# Mutations in a nanobody designed against a transglycosylase SLT domain protein

The target was a transglycosylase SLT domain-containing protein. Its site was a largely helical surface with a hydrophobic patch and adjoining loops.

Target sequence: MPLARLLCLNWCRLAAALLLVASSVAAHAASGDCFEQAGTYQGVNPTVLRAIVWFESKGDAGAIHRNADGSVDIGQAQINSIHFGTLARYGVPRHALTDACVNVFVAAWLLKQKMVRHGNTWRAIGAYHSETPAHRDAYARSIQRVLMSWGELRADR

Starting nanobody (VHH) sequence: EVQLQASGGGLVQPGGSLRLSCAASGIFRPFAYMSWYRQAPGKQREVVATISMSGSTKYQDSVEGRFTISRDMAKNTVYLQMNSLKPEDTAVYFCNARVIFDPDGNYWGQGTQVTVSS

Structure prediction before any mutation:
Amino acid sequence: MPLARLLCLNWCRLAAALLLVASSVAAHAASGDCFEQAGTYQGVNPTVLRAIVWFESKGDAGAIHRNADGSVDIGQAQINSIHFGTLARYGVPRHALTDACVNVFVAAWLLKQKMVRHGNTWRAIGAYHSETPAHRDAYARSIQRVLMSWGELRADR
Amino acid sequence: EVQLQASGGGLVQPGGSLRLSCAASGIFRPFAYMSWYRQAPGKQREVVATISMSGSTKYQDSVEGRFTISRDMAKNTVYLQMNSLKPEDTAVYFCNARVIFDPDGNYWGQGTQVTVSS
């Protein structure tokens, strides 16, 4: 991922612009909002990140879930242990995943990988949970329902 | 590449206060944590305080209750408010940051001198 270093310069300027826009819009998303910053950093929709976190844990940064296959999901976005080796190499040890903001940055990073693979589509959002088509598509519908309940996605359009 | 610049040191009387700042320059990078370290003459460098990305803090026992670490995520800046300073706090203070999504993402700032003497 060395190309991400070169793209970060533009994101720093966008983050500064977002701070100015946030204060103009009277945004209830305060400057330093982890979802907005993580979404900006990875180029993914921060509202989708919020919906994933709500669906996975209702925002419980301390959530830990053991799966039937022996893997573990950690934090508010339920980051699976299959990623722990790569994350540690990238500066995110396992114990950091209970930090609410680190967890969201990791979720955005994983969602970005799925969007690279599947395009900016509901398939990519479902693939955050599972690449198995039935589970993938069910997860995407669950995220859609969360977004509709917030008024962020229109069911009749 | 991230560059860290520590500032705010100086000479202060015992019981006084100083506020250190550590600003990151360069490309914006998310920090998993930022820390202040200090090194007294002839001593090993030691961690003083650490703050996580979400704002959780840990302190060395000898400074807890006197020092407060804080951060401004939008400015990529960490602060160390040092109150009730003692001669034993005399040291060069260094900031450290651990950047996520960077295999080489452990960065150190240049030190700033803090001297506590009458």

All structures and binding effects were computational predictions, not measurements. Numbering runs sequentially along each chain. Each mutant of the binder was built on, and compared with, the best design so far, called the working design.

## 1. Met53 to Phe

Met53, in CDR2, packed against target Cys101, Val102 and Phe105. Its mutation to Phe was a probable large impairment. No reliable pose emerged, perhaps because a rigid ring fitted poorly where a flexible chain had lain.

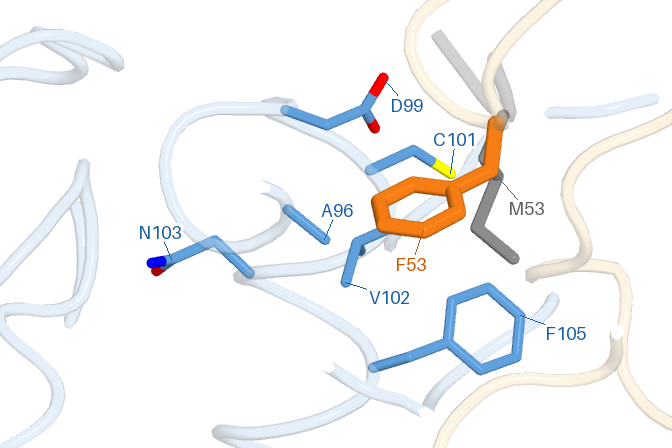
Met53 to Phe, overlaid on the earlier pose near target Cys101, Val102 and Phe105, with the old side chain gray, the new one orange and target residues blue. Only one of the repeated predictions is pictured each time, with dashes for its possible hydrogen bonds; the text goes by what most predictions agree on, which may be fewer bonds.

## 2. Arg29 to Asn, Arg98 to Phe

Arg29 (CDR1) grazed target Tyr41, and Arg98 (CDR3) rested on target Gly91. With Asn and Phe in their places, the binder was predicted to bind worse. The mutant could not be placed confidently, and neither mutation could be singled out.

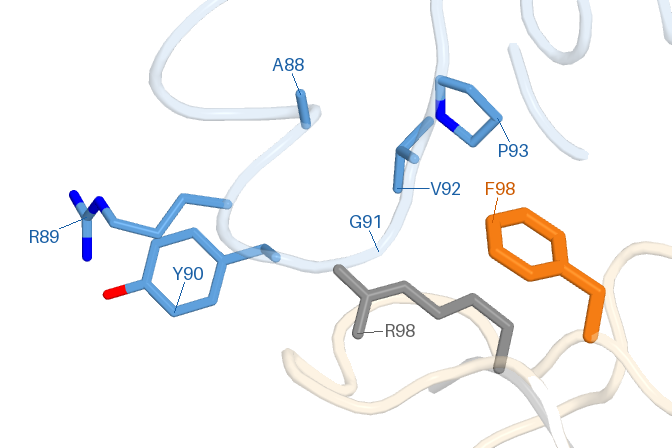
Arg98 to Phe near target Tyr90, Gly91 and Pro93.

## 3. Phe28 to Tyr

Phe28, in CDR1, packed against target Tyr41. Predicted affinity was compromised by Tyr. The pose shifted and the new ring only brushed Tyr41, suggesting that the added hydroxyl was poorly accommodated.

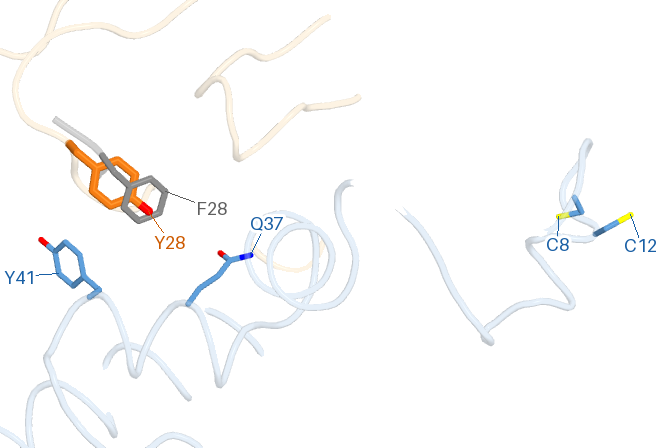
Phe28 to Tyr near target Gln37 and Tyr41.

## 4. Ile27 to Leu, Met53 to Tyr, Arg98 to Ser

Binder Ile27 had no stable contact, Met53 lay on the target's Cys101 patch, and Arg98 met target Gly91. The computed verdict on these mutations was strongly unfavorable. No dependable pose remained. An aromatic ring at 53 was again suspect, although it was not isolated here.

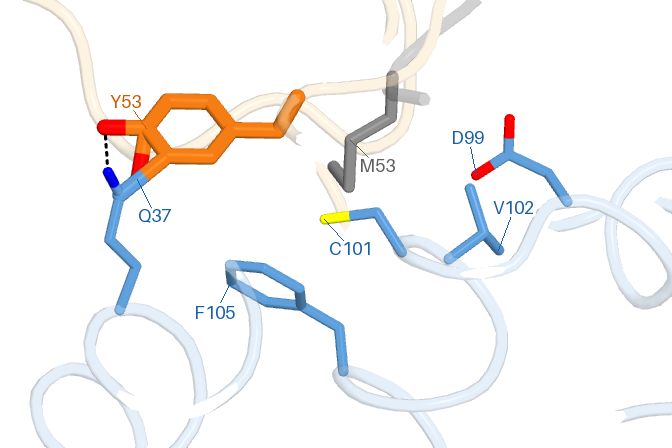
Met53 to Tyr near target Cys101, Val102 and Phe105.

## 5. Ile100 to Leu, Asp102 to Leu

In CDR3, Ile100 packed against target Val92 and Phe105, while Asp102 skimmed target Tyr90. The two leucines were a probable improvement, and this mutant became the working design. Leu100 kept the same partners, Leu102 lightly touched target Arg89, Tyr90 and Gly91, and binder Phe101 gained packing on Val92. The pair may have seated the loop more snugly on this nonpolar surface.

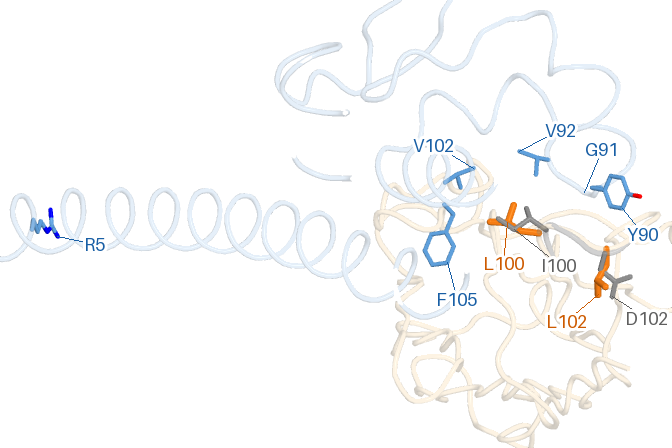
Ile100 to Leu and Asp102 to Leu near target Tyr90, Val92 and Phe105.

## 6. Phe28 to Arg, Asp104 to Tyr

Binder Phe28 lay against target Tyr41, and Asp104 (CDR3) grazed target Arg89. After both mutations, the binder was expected to bind far worse. No credible pose was found. Exchanging a packed ring for a charge was a plausible cause, though Tyr104 may have contributed.

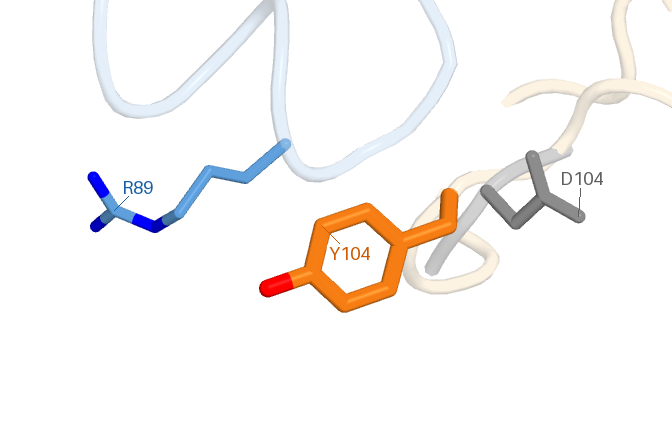
Asp104 to Tyr near target Arg89.

## 7. Leu102 to Gly, Pro103 to Arg

Binder Leu102 brushed the target from Arg89 to Gly91, and Pro103 packed on Tyr90. Predicted affinity was severely compromised, and the pose became uncertain. Adding glycine while removing proline may have loosened CDR3, and the new arginine may have been repelled by target Arg89.

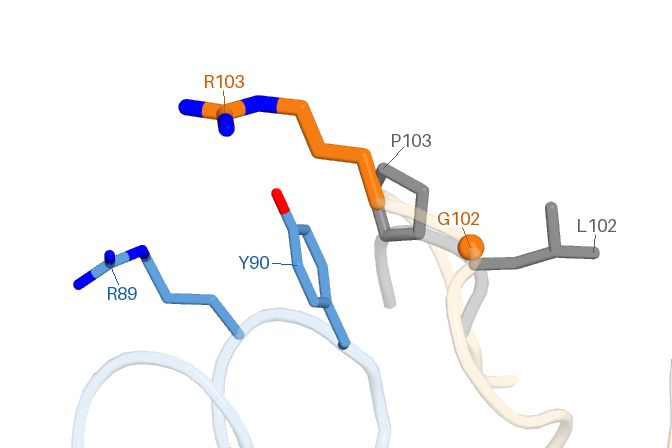
Leu102 to Gly and Pro103 to Arg near target Arg89 and Tyr90.

## 8. Ser52 to Pro, Leu102 to Phe, Asp104 to Glu

Ser52, in CDR2, hydrogen-bonded to target Asp99, whereas binder Leu102 and Asp104 made only glancing contacts around target Arg89. The modelled binding verdict was strongly unfavorable. The complex was not confidently resolved. Proline cannot donate serine's hydrogen bond, which offered one explanation among these mutations.

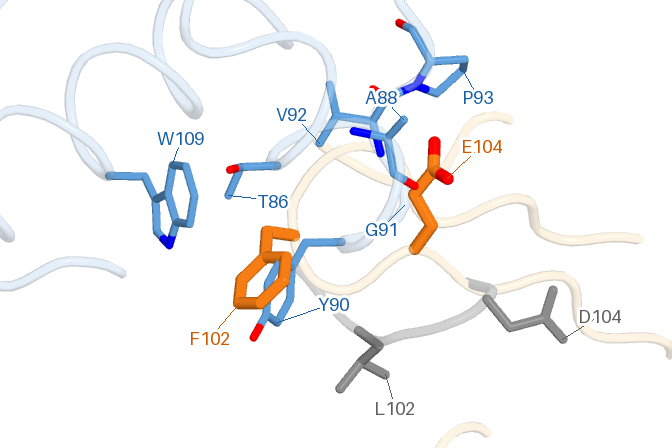
Leu102 to Phe and Asp104 to Glu, overlaid on the earlier pose near target Tyr90 and Gly91.

## 9. Met53 to Leu, Leu102 to Asp

Binder Met53 covered target Cys101, Val102 and Phe105, and Leu102 sat loosely beside target Tyr90. This pair was a probable large impairment, with no reliable pose. The contacts did not explain it, since one mutation was conservative and the other restored the starting residue.

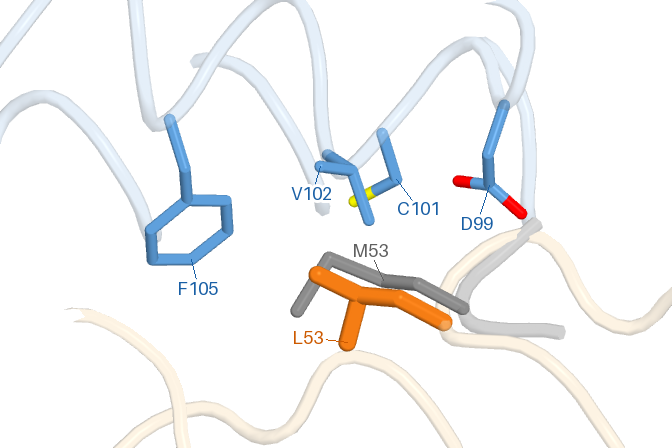
Met53 to Leu near target Asp99, Cys101, Val102 and Phe105.

## 10. Phe28 to Trp, Leu102 to Asp

Binder Phe28 packed on target Tyr41, and Leu102 skimmed target Arg89 to Gly91. With Trp and Asp, the binder was predicted to bind better, and both were carried forward. Trp28 spanned target Ala30, Tyr41 and Phe105, and Asp102 formed a backbone-to-backbone hydrogen bond with Tyr90. Binder Pro103 gained packing on Arg89, while Phe101 lost Tyr41. The broader indole probably covered more nonpolar surface, although its contribution was not isolated.

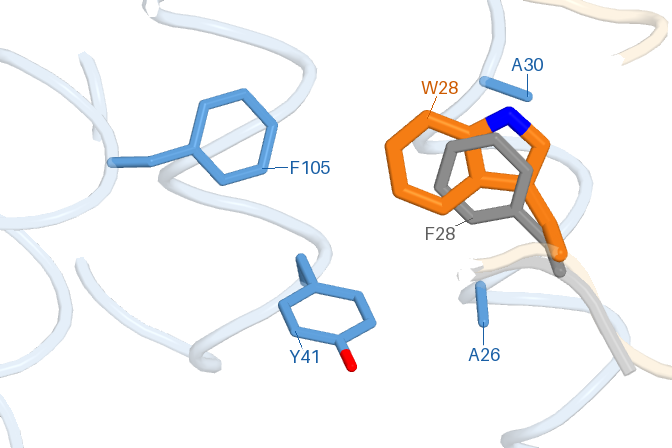
Phe28 to Trp, with the old binder overlaid on the new pose, near target Ala26, Ala30, Tyr41 and Phe105.

## 11. Arg98 to Tyr, Val99 to Glu, Phe101 to His

Binder Arg98 rested on target Gly91, which Val99 just reached. Phe101 packed against target Val92, Phe105, Val106 and Trp109, and its backbone hydrogen-bonded to that of Tyr90. Computed affinity was severely compromised by the three mutations. No convincing pose remained. A smaller, polar histidine probably suited that hydrophobic cluster poorly, though the other mutations could share responsibility.

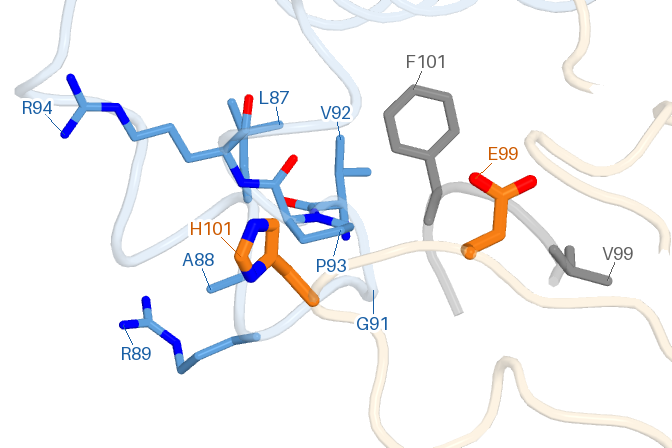
Phe101 to His and Val99 to Glu, overlaid on the earlier pose near target Arg89, Gly91 and Val92.

## 12. Val99 to Ala

Binder Val99 made only marginal contact with target Gly91. The predicted verdict on Ala was favorable, and it joined the working design. Ala99 grazed target Tyr90 and Gly91, while binder Arg98 lost its packing on Gly91. These contacts did not explain the gain, which may have reflected an easier loop conformation.

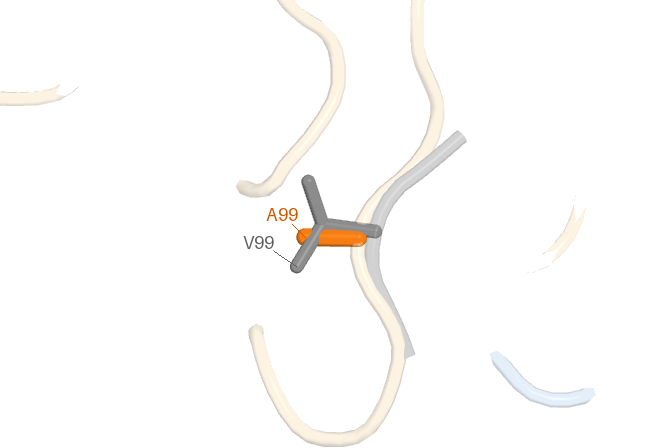
Val99 to Ala, with no target residue close enough to be drawn.

## 13. Met53 to Ile, Ser54 to Lys

Binder Met53 lay on the target's Cys101 patch, and Ser54 hydrogen-bonded to target Asp99 through both backbone and side chain. The mutations were a probable large impairment, leaving the pose undetermined. Despite its complementary charge, lysine may have been too long to reproduce serine's close bonding, or isoleucine's branching may have interfered.

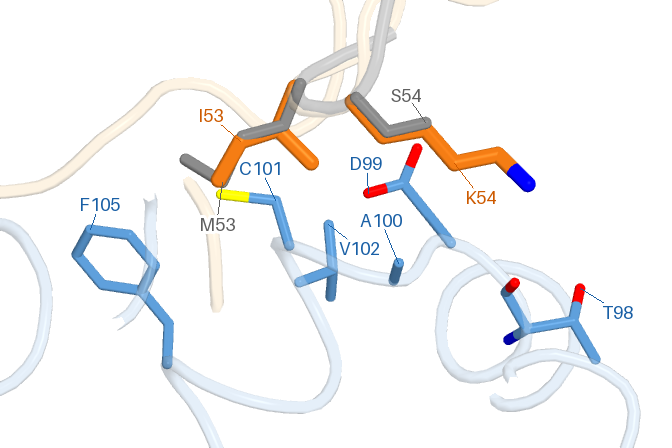
Met53 to Ile and Ser54 to Lys, overlaid on the earlier pose near target Asp99, Cys101 and Val102.

## 14. Met53 to Leu, Arg98 to Leu, Asp104 to Asn

Binder Met53 packed on target Cys101, Val102 and Phe105, Arg98 now only grazed target Gly91, and Asp104 had no stable partner. The mutant was expected to bind better and became the working design. Leu53 kept methionine's partners, Leu98 packed on target Pro93, and Asn104 remained unengaged. Binder Tyr33 gained target His95 and Ala96, while framework Met73 lost target Gln37. The added packing around Pro93 may have helped. Leu53 had also appeared in mutant 9, so its effect evidently depended on the surrounding sequence.

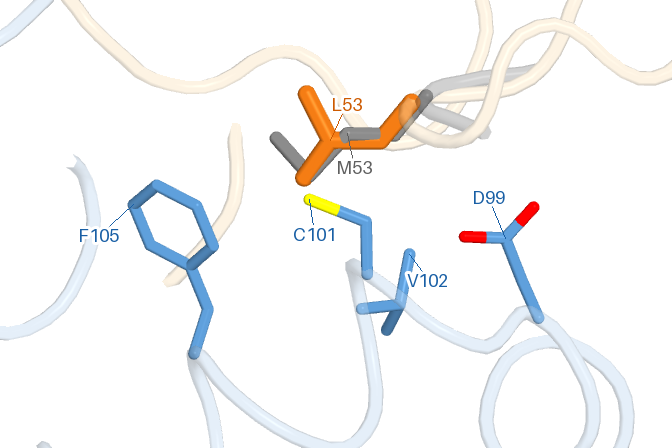
Met53 to Leu near target Asp99, Cys101, Val102 and Phe105.

## 15. Leu53 to Phe, Leu100 to Phe, Asp102 to Asn

Binder Leu53 packed on the target's Cys101 patch, Leu100 met target Val92 and Phe105, and Asp102 bonded to the target Tyr90 backbone. Predicted affinity was severely compromised, and no trustworthy pose emerged. Phe53 had been damaging alone in mutant 1 and could have sufficed, leaving the other mutations' effects unresolved.

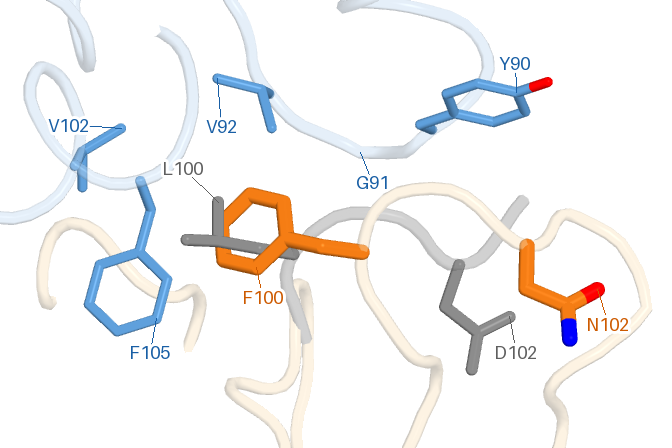
Leu100 to Phe and Asp102 to Asn near target Tyr90, Val92 and Phe105.

## Final design and target preferences

Mutant 14 was the best design, with a confidently modelled interface and far better predicted binding than the start. It differed from the starting binder by Trp28, Leu53, Leu98, Ala99, Leu100 and Asn104.

Final sequence: EVQLQASGGGLVQPGGSLRLSCAASGIWRPFAYMSWYRQAPGKQREVVATISLSGSTKYQDSVEGRFTISRDMAKNTVYLQMNSLKPEDTAVYFCNALALFDPNGNYWGQGTQVTVSS

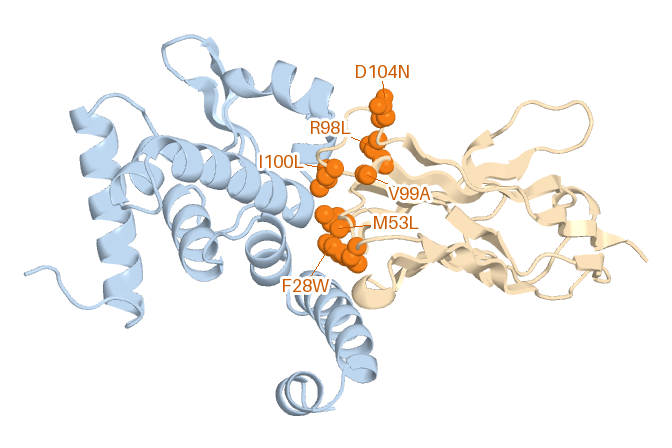
The final complex, with the target pale blue, the binder pale orange and side chains that differ from the start as orange spheres.

The predictions favored nonpolar coverage around target Phe105 from all three binder loops: a broad Trp28 and Pro30 toward target Tyr41, Leu or Met at 53 against Cys101 and Val102, an aliphatic residue at 100 on Val92, and Phe101 against Val106 and Trp109. At the edges, they favored small hydrogen-bond donors, Ser52 and Ser54, facing target Asp99, and a CDR3 backbone bonded to target Tyr90, with Pro103 packed alongside. Ala was preferred to Val at binder position 99, and the best design set Leu98 on target Pro93 and Tyr33 on His95 and Ala96.

The predictions most directly disfavored Phe at binder position 53 and Tyr at 28. Evidence from combined mutations also argued, less firmly, against Tyr53, Arg28, His101 and replacing Ser52, Ser54 or Pro103.